Q: The target is the signal transduction protein TRAP from Staphylococcaceae: MIKVVNALSIKKGRIDEVAVRFQEPKAVHTFEGFELMEVLKNEKLEDHDELLVATTWKDHASFEAWRDSRKNQKAHGSKPSGEKLADNPIIDNEIRIYDIAYRHLPE

The starting binder is a nanobody, numbered sequentially along its chain: QWQLVESGGGLVQAGGSLRLSCTASGFTSSTYSMAWYRQTAGNEREWVAFINRRGNPTYAKSVKGRFTISRDNAKNTVYLQMNSLKPEDTAVYYCATFESEGDPFGLLHWGQGTPVTVSS

The two are predicted to dock like this:
């Protein structure tokens, strides 16, 4: 079982603008081997806000199958040419992947 | 191909009301989350309201209780009802559509905007 964390650095004070984009169940929630998604806010940093988009998967293969399905959709999908954002609230992101060593749930 | 067209902007006295409309063409807006933004000269665009695919709204603190976002999927249209308007609400209002499928950069398209002026 693995946890994949997409750590987003967000312009200070704009975290709610980004967090609302994750309210709805996504196609990822129906994908084979998906276990859970958590969206975590940290507004206590000085220079930026932090949003963690954390997903839990049965194994690496399940996550990679989902990730690869997204690449194929983007490669062949026709999306409109939207206005390029001069004002993007997201500064940067980093993807971190962990094997879950232990998990303890309420008794 | 994809277009968002805002309408309903204009001049209004403080304390008044306006209803903005955003009509989508070239795609079915009901499969996307939608938002309203606004921009004053020399400033970054400010998020105002968001409505998800199920019709559940979320608001910025500055407009909560005064503004209402809604959608009519049959008309491919999103609305912003603006009540108790203040001079600080003067801006160009933009609607936007978002793809919510696992992409944090999921902004797909902006409209061209509709200007709102609230006089004191």
């Amino acid at each position: 079982m693995i946890k994949v964390v997409n750590a987003l650095s967000i312009k200070k004070g704009r975290i709610d603008e980004v967090a609302v984009r994750f309210q709805e169940p996504k196609a990822v929630h129906t994908f084979e081997g998906f276990e859970l998604m958590e969206v975590l806010k940290n507004e206590k940093l000085e220079d930026h806000d932090e949003l963690l988009v954390a997903t839990t998967w049965k194994d690496h293969a399940s996550f990679e199958a989902w990730r690869d399905s997204r690449k194929n959709q983007k490669a062949h999908g026709s999306k409109p040419s939207g206005e390029k954002l001069a004002d993007n609230p997201i500064i940067d992101n980093e993807i971190r992947i962990y094997d879950i060593a232990y998990r303890h749930l309420p008794e | 191909q994809w277009q968002l067209v805002e309408s309903g902007g204009g001049l209004v006295q403080a304390g008044g009301s306006l209803r903005l409309s955003c009509t989508a063409s070239g795609f079915t807006s009901s499969t996307y989350s939608m938002a309203w933004y606004r921009q004053t000269a020399g400033n970054e665009r400010e998020w105002v309201a968001f409505i998800n695919r199920r019709g559940n709204p979320t608001y910025a603190k500055s407009v909560k209780g005064r503004f209402t976002i809604s959608r009519d999927n049959a008309k491919n249209t999103v609305y912003l009802q603006m009540n108790s308007l203040k001079p600080e609400d003067t801006a160009v209002y933009y609607c936007a559509t978002f793809e919510s499928e696992g992409d944090p950069f999921g902004l797909l398209h902006w409209g061209q905007g509709t200007p709102v002026t609230v006089s004191s």

A: All the structures and binding effects discussed here are computed, not measured.

Q: Up, down, or flat: predicted binding after Phe50→Arg in the binder's CDR2?

A: Down, by a lot. Phe50 rests against the target's Val20, Arg21 and Gln23, and with arginine there the binder has no reliably predicted placement. Trading an aromatic ring for a positive charge probably suits neither the nonpolar Val20 nor the positive Arg21. The starting design remains the parent, the best design so far, on which the next step builds.

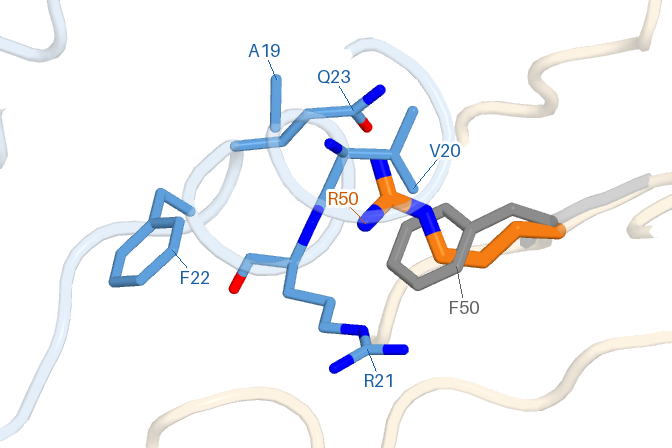
Phe50→Arg is shown with the variant laid onto the parent's pose, the old side chain in gray, the new one in orange and target residues, including Val20, Arg21 and Gln23, in blue. Dashes in these pictures mark polar contacts in a single prediction; the text goes by what most predictions agree on, which may be fewer bonds.

Q: Say Phe98→Arg goes into CDR3. Gain, loss, or no real change in predicted binding?

A: A large loss. Phe98 lies against the target's Arg21, whereas the variant cannot be placed with confidence. An aromatic face is a good partner for an arginine side chain, and a second arginine would plausibly repel it. Phe98 stays.

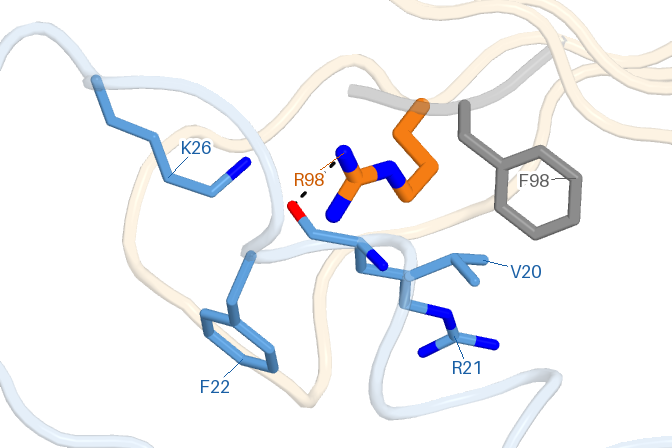
Phe98→Arg is shown with target residues Val20, Arg21, Phe22 and Lys26.

Q: Does Phe50→Met bring stronger predicted binding than the parent's?

A: No, it is predicted to weaken greatly. The ring's contacts with target Val20, Arg21 and Gln23 give way to an uncertain pose. Methionine is uncharged and hydrophobic, so the trouble at this position seems to go beyond charge, perhaps to the loss of a broad, rigid surface.

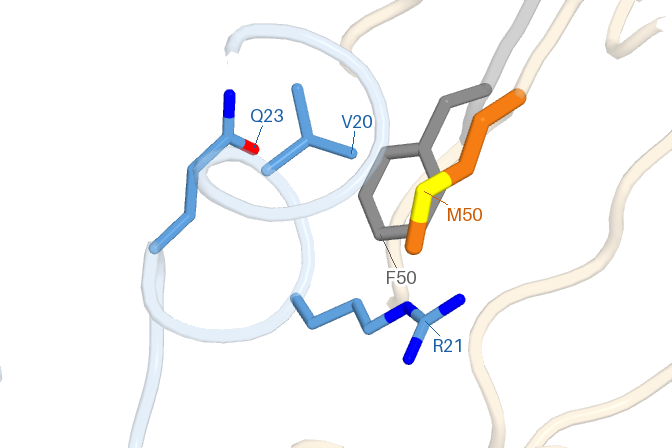
Phe50→Met is shown with target residues Val20, Arg21 and Gln23.

Q: Is modelled binding up, down, or flat after Arg53→Thr in CDR2?

A: Up. Arg53 only grazes the target's Glu24 and Pro25, while threonine hydrogen-bonds to Glu24, including through backbone. Elsewhere, binder Tyr37 gains a hydrogen bond to target Arg21, and binder Tyr32 and Glu101 settle against target Lys79 and Ala27, respectively. A short polar side chain appears to fit this target loop better than a long one, even one of complementary charge. This variant becomes the parent.

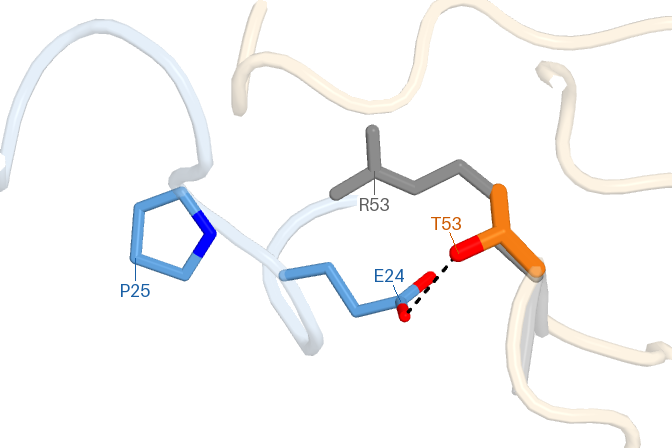
Arg53→Thr is shown with target residues Glu24 and Pro25.

Q: Suppose CDR3 takes Gly106→Ser. Is a gain, a loss, or no real change expected?

A: No real change. Neither residue keeps a steady contact with the target. The Tyr37 bond to target Arg21 and the Glu101 contact with target Ala27 disappear at no evident cost. The parent keeps its glycine.

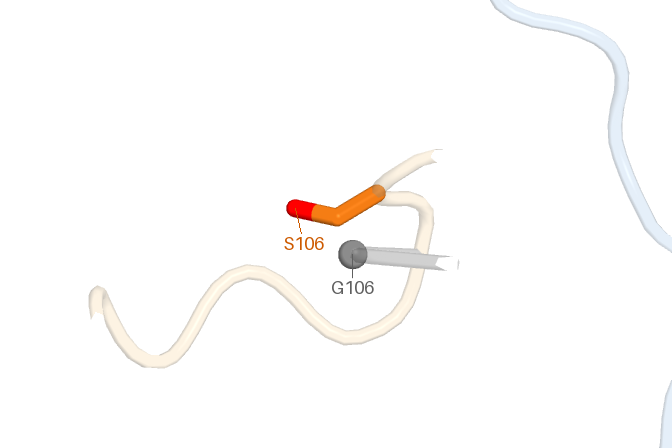
Gly106→Ser is shown with no target residue near enough to draw.

Q: Does Leu107→Lys, also in CDR3, strengthen predicted binding?

A: No, it roughly matches the parent. Leucine leans on the target's Leu85; lysine instead hydrogen-bonds to Ser81 and lies along Gly82, Glu83 and Lys84. Among other shifts, binder Ser33 gains a bond to target Glu24, and binder Tyr37 leaves target Glu17 for Leu85. The gains and losses may cancel, and the substitution is not kept.

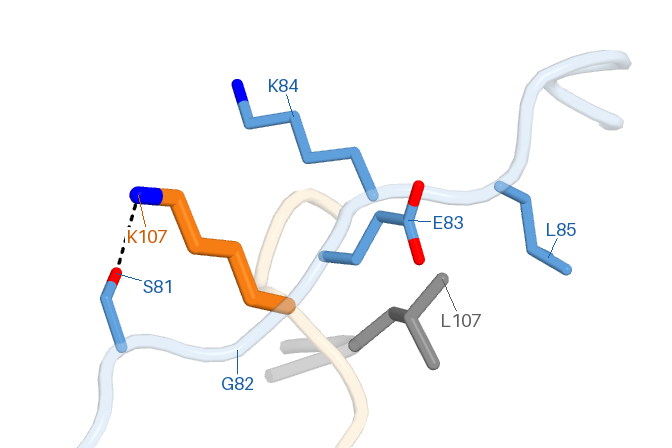
Leu107→Lys is shown with the target stretch from Ser81 to Leu85.

Q: Up, down, or flat: computed binding after Ser100→Arg in CDR3?

A: Flat. Serine only brushes target Glu24, Pro25 and Lys26. Arginine reaches the target's Gln73 for a hydrogen bond and lies against Arg70, which puts like charges close together. That repulsion, with losses such as the Tyr37 bond to target Arg21, may offset the new contacts. Ser100 stays.

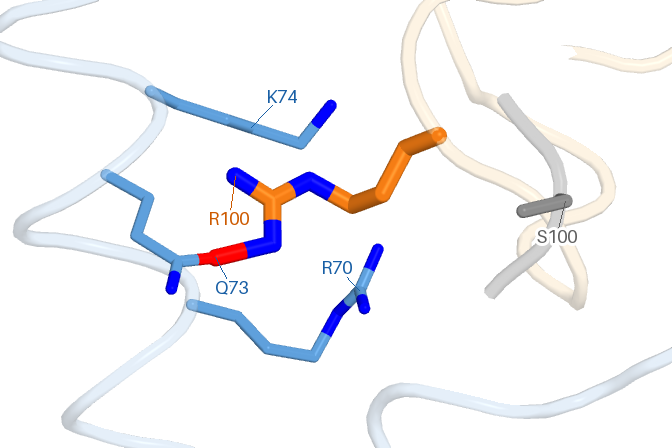
Ser100→Arg is shown with the parent laid onto the new pose, beside target residues Arg70, Gln73 and Lys74.

Q: Say the binder takes Thr53→His. Gain, loss, or no real change in the prediction?

A: A large loss. Histidine still touches target Glu24 but makes none of threonine's hydrogen bonds to it. Binder Tyr37 and Pro104 also lose their bonds to target Arg21, although Gly102 gains one through its backbone. Taken with the earlier arginine, this suggests that the site favors a compact residue able to bond with Glu24. Thr53 stays.

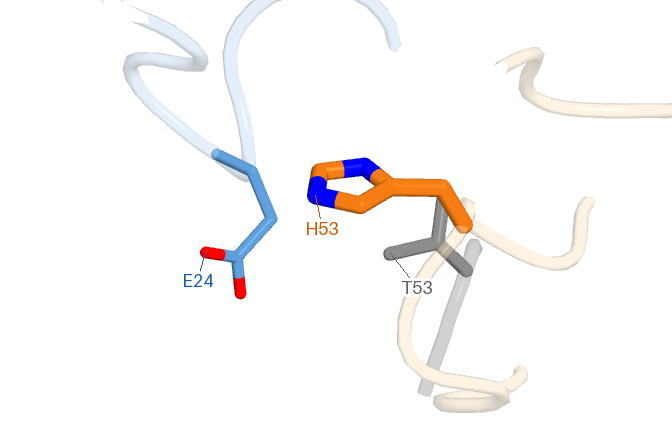
Thr53→His is shown with target residue Glu24.

Q: Does Phe50→Val give stronger modelled binding than the parent's?

A: No, modelled binding weakens sharply. In this parent Phe50 sits against target Val20 and Gln23, and with valine no trustworthy pose emerges. Valine is hydrophobic but probably too short to cover the same surface.

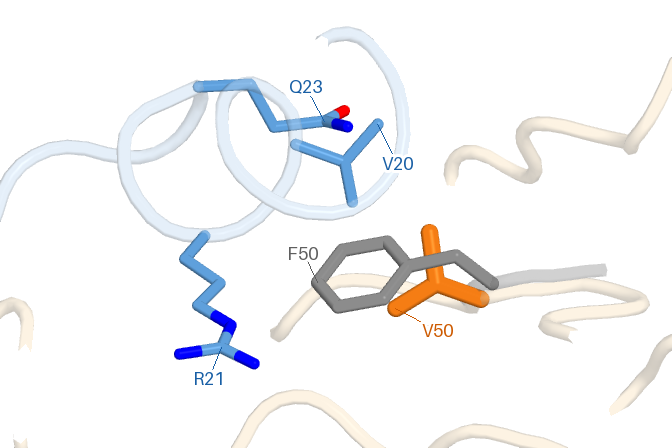
Phe50→Val is shown with target residues Val20, Arg21 and Gln23.

Q: And after Phe50→Thr, is predicted binding up, down, or flat?

A: Far down. Again the pose is too uncertain to say what replaces the ring's contacts with target Val20 and Gln23. Threonine is about the size of valine, and its hydroxyl brings no rescue. All the replacements tried here lack the aromatic ring, which is the likeliest common cause. The parent keeps Phe50.

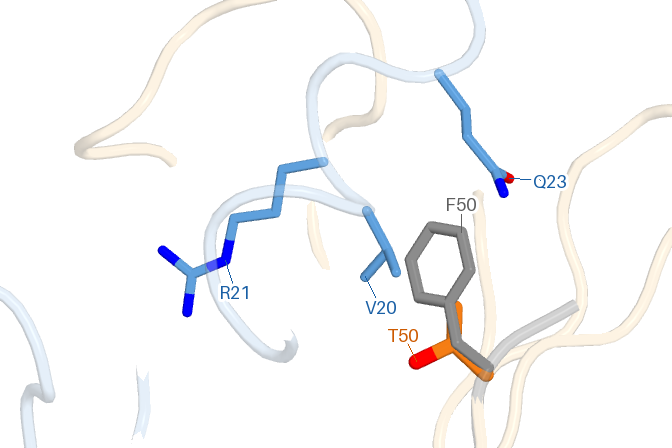
Phe50→Thr is shown with target residues Val20, Arg21 and Gln23.

Q: Suppose Pro104→Ile goes into CDR3. Gain, loss, or no real change in expected binding?

A: A loss. Isoleucine preserves proline's nonpolar contacts with target Leu8 and Phe22, but the backbone hydrogen bond to Arg21 goes, as does the Glu101 contact with target Ala27. Proline restricts the backbone, so it may hold the loop in a shape that hydrophobicity alone cannot supply. It stays.

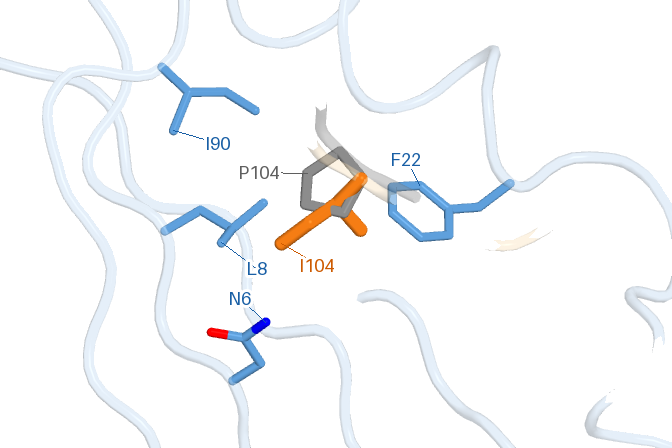
Pro104→Ile is shown with target residues Asn6, Leu8, Phe22 and Ile90.

Q: Does Thr58→Tyr in CDR2 improve on the parent's predicted binding?

A: No, the two come out about level. Both residues touch target Val20 and hydrogen-bond to Gln23. Tyrosine adds packing against Gln23, but contacts elsewhere fall away, including that of binder Trp110 with target Leu85. The position seems to tolerate a larger hydroxyl-bearing residue without profiting from it, so Thr58 remains.

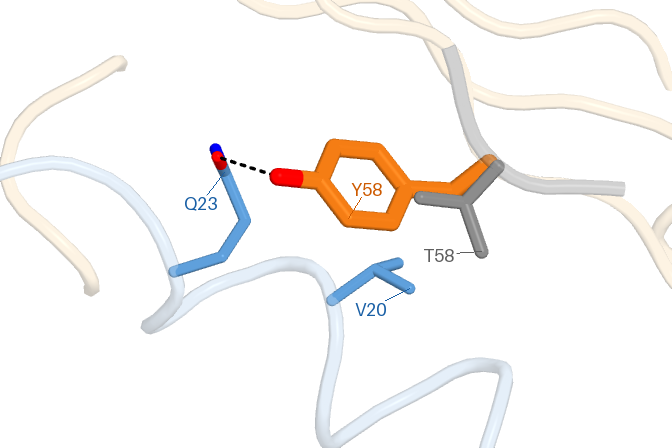
Thr58→Tyr is shown with target residues Val20 and Gln23.

Q: Up, down, or flat: modelled binding after Glu101→Asp in CDR3?

A: Up. Glutamate rests against the target's Ala27, whereas aspartate forms a salt bridge with Arg70. The charge is the same, so the shorter side chain probably just positions it better. Binder Arg45 also gains packing against target Asp87, while Trp110 loses touch with target Leu85. This design, carrying Thr53 and Asp101, becomes the parent.

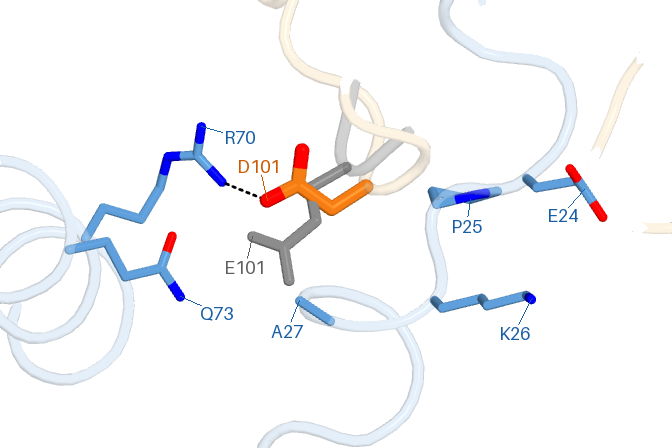
Glu101→Asp is shown with target residues including Lys26, Ala27, Arg70 and Gln73.

Q: Say Gly106→Ser goes into this new parent. Gain, loss, or no real change in predicted binding?

A: A loss. As before, neither residue has a lasting target contact, and binder Tyr37 loses its bond to target Arg21. That bond also vanishes in the earlier, neutral step, so the contacts do not explain the difference. A substitution tolerated in one parent can be costly in another. Gly106 stays.

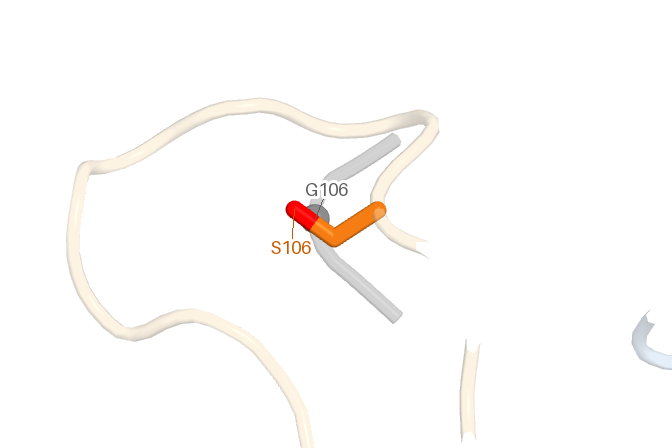
Gly106→Ser is shown without target residues, as none lies close enough.

Q: Does Gly102→Trp in CDR3 lead to stronger computed binding?

A: No, computed binding is far weaker. Glycine skims target Arg21, Phe22, Glu24 and Pro25, while tryptophan presses against Val53, Trp66 and Arg70. Meanwhile binder Asp103 loses its salt bridge to target Arg70, and binder Tyr37 and Thr53 lose hydrogen bonds to target Arg21 and Lys26, respectively. The bulky ring seems to win its contacts by disturbing the surrounding polar ones, and it is not kept.

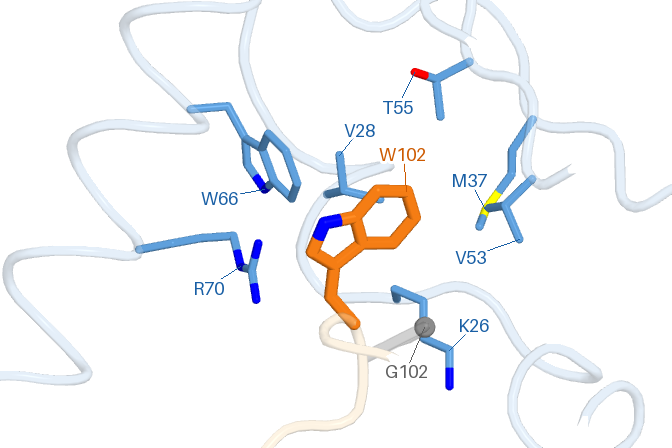
Gly102→Trp is shown with target residues including Val53, Trp66 and Arg70.

Q: Is predicted binding up, down, or flat after Ser100→Asp?

A: Far down. Serine makes only glancing contact with target Glu24, Pro25 and Lys26, and aspartate does no more with Arg21 and Lys26, forming no salt bridge. The bonds from binder Tyr37 to target Arg21 and from binder Thr53 to target Lys26 are lost. An added charge without a firm partner may unsettle these nearby interactions. Ser100 stays.

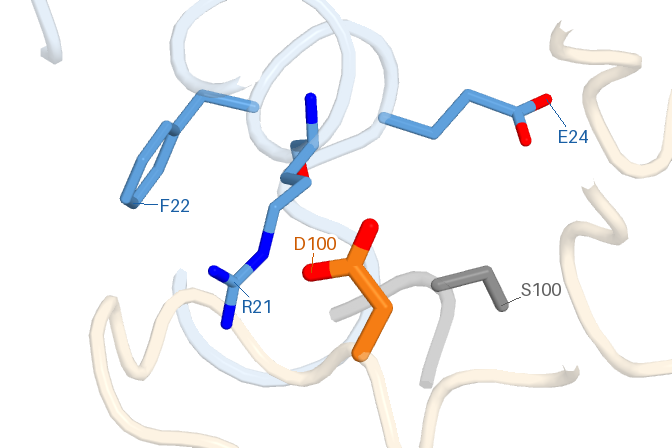
Ser100→Asp is shown with target residues Arg21, Phe22 and Glu24.

Q: Which design comes out best overall?

A: The one carrying Arg53→Thr and Glu101→Asp. It is predicted to bind far better than the starting design, with moderate confidence in the modelled interface. Its sequence is: QWQLVESGGGLVQAGGSLRLSCTASGFTSSTYSMAWYRQTAGNEREWVAFINTRGNPTYAKSVKGRFTISRDNAKNTVYLQMNSLKPEDTAVYYCATFESDGDPFGLLHWGQGTPVTVSS

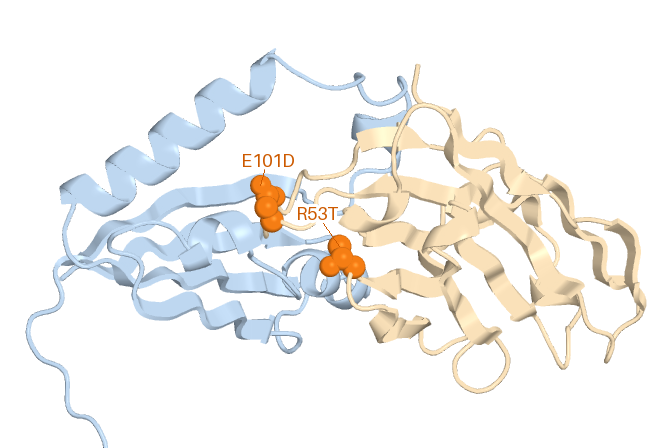
The whole final complex is shown with the target in pale blue, the binder in pale orange and the side chains from Arg53→Thr and Glu101→Asp as orange spheres.

Q: What does this target want from a binder?

A: The predictions favor aromatic rings against the target's Val20 to Gln23 stretch, supplied by binder Phe50 and Phe98. They also favor short, well-placed polar groups: threonine at 53 for target Glu24 and Lys26, and aspartate at 101, which joins Asp103 at target Arg70. In CDR3 they prefer proline at 104, against target Leu8 and Phe22, and glycine at 102 and 106.

The framework contributes too, though no step tests it. Tyr37 bonds to target Glu17 and Arg21, Trp47 covers target Asp16, Glu17 and Val20, and Glu44 pairs with target Lys11 and Arg14.

Binder positions 58 and 107 accept the alternatives tried, without predicted benefit, as position 100 does arginine. The predictions disfavor giving up the ring at 50, or placing arginine at 98, bulky residues at 53 or 102, or aspartate at 100. Extra contacts alone are a poor guide, since a larger side chain can cost as much elsewhere as it gains, or more.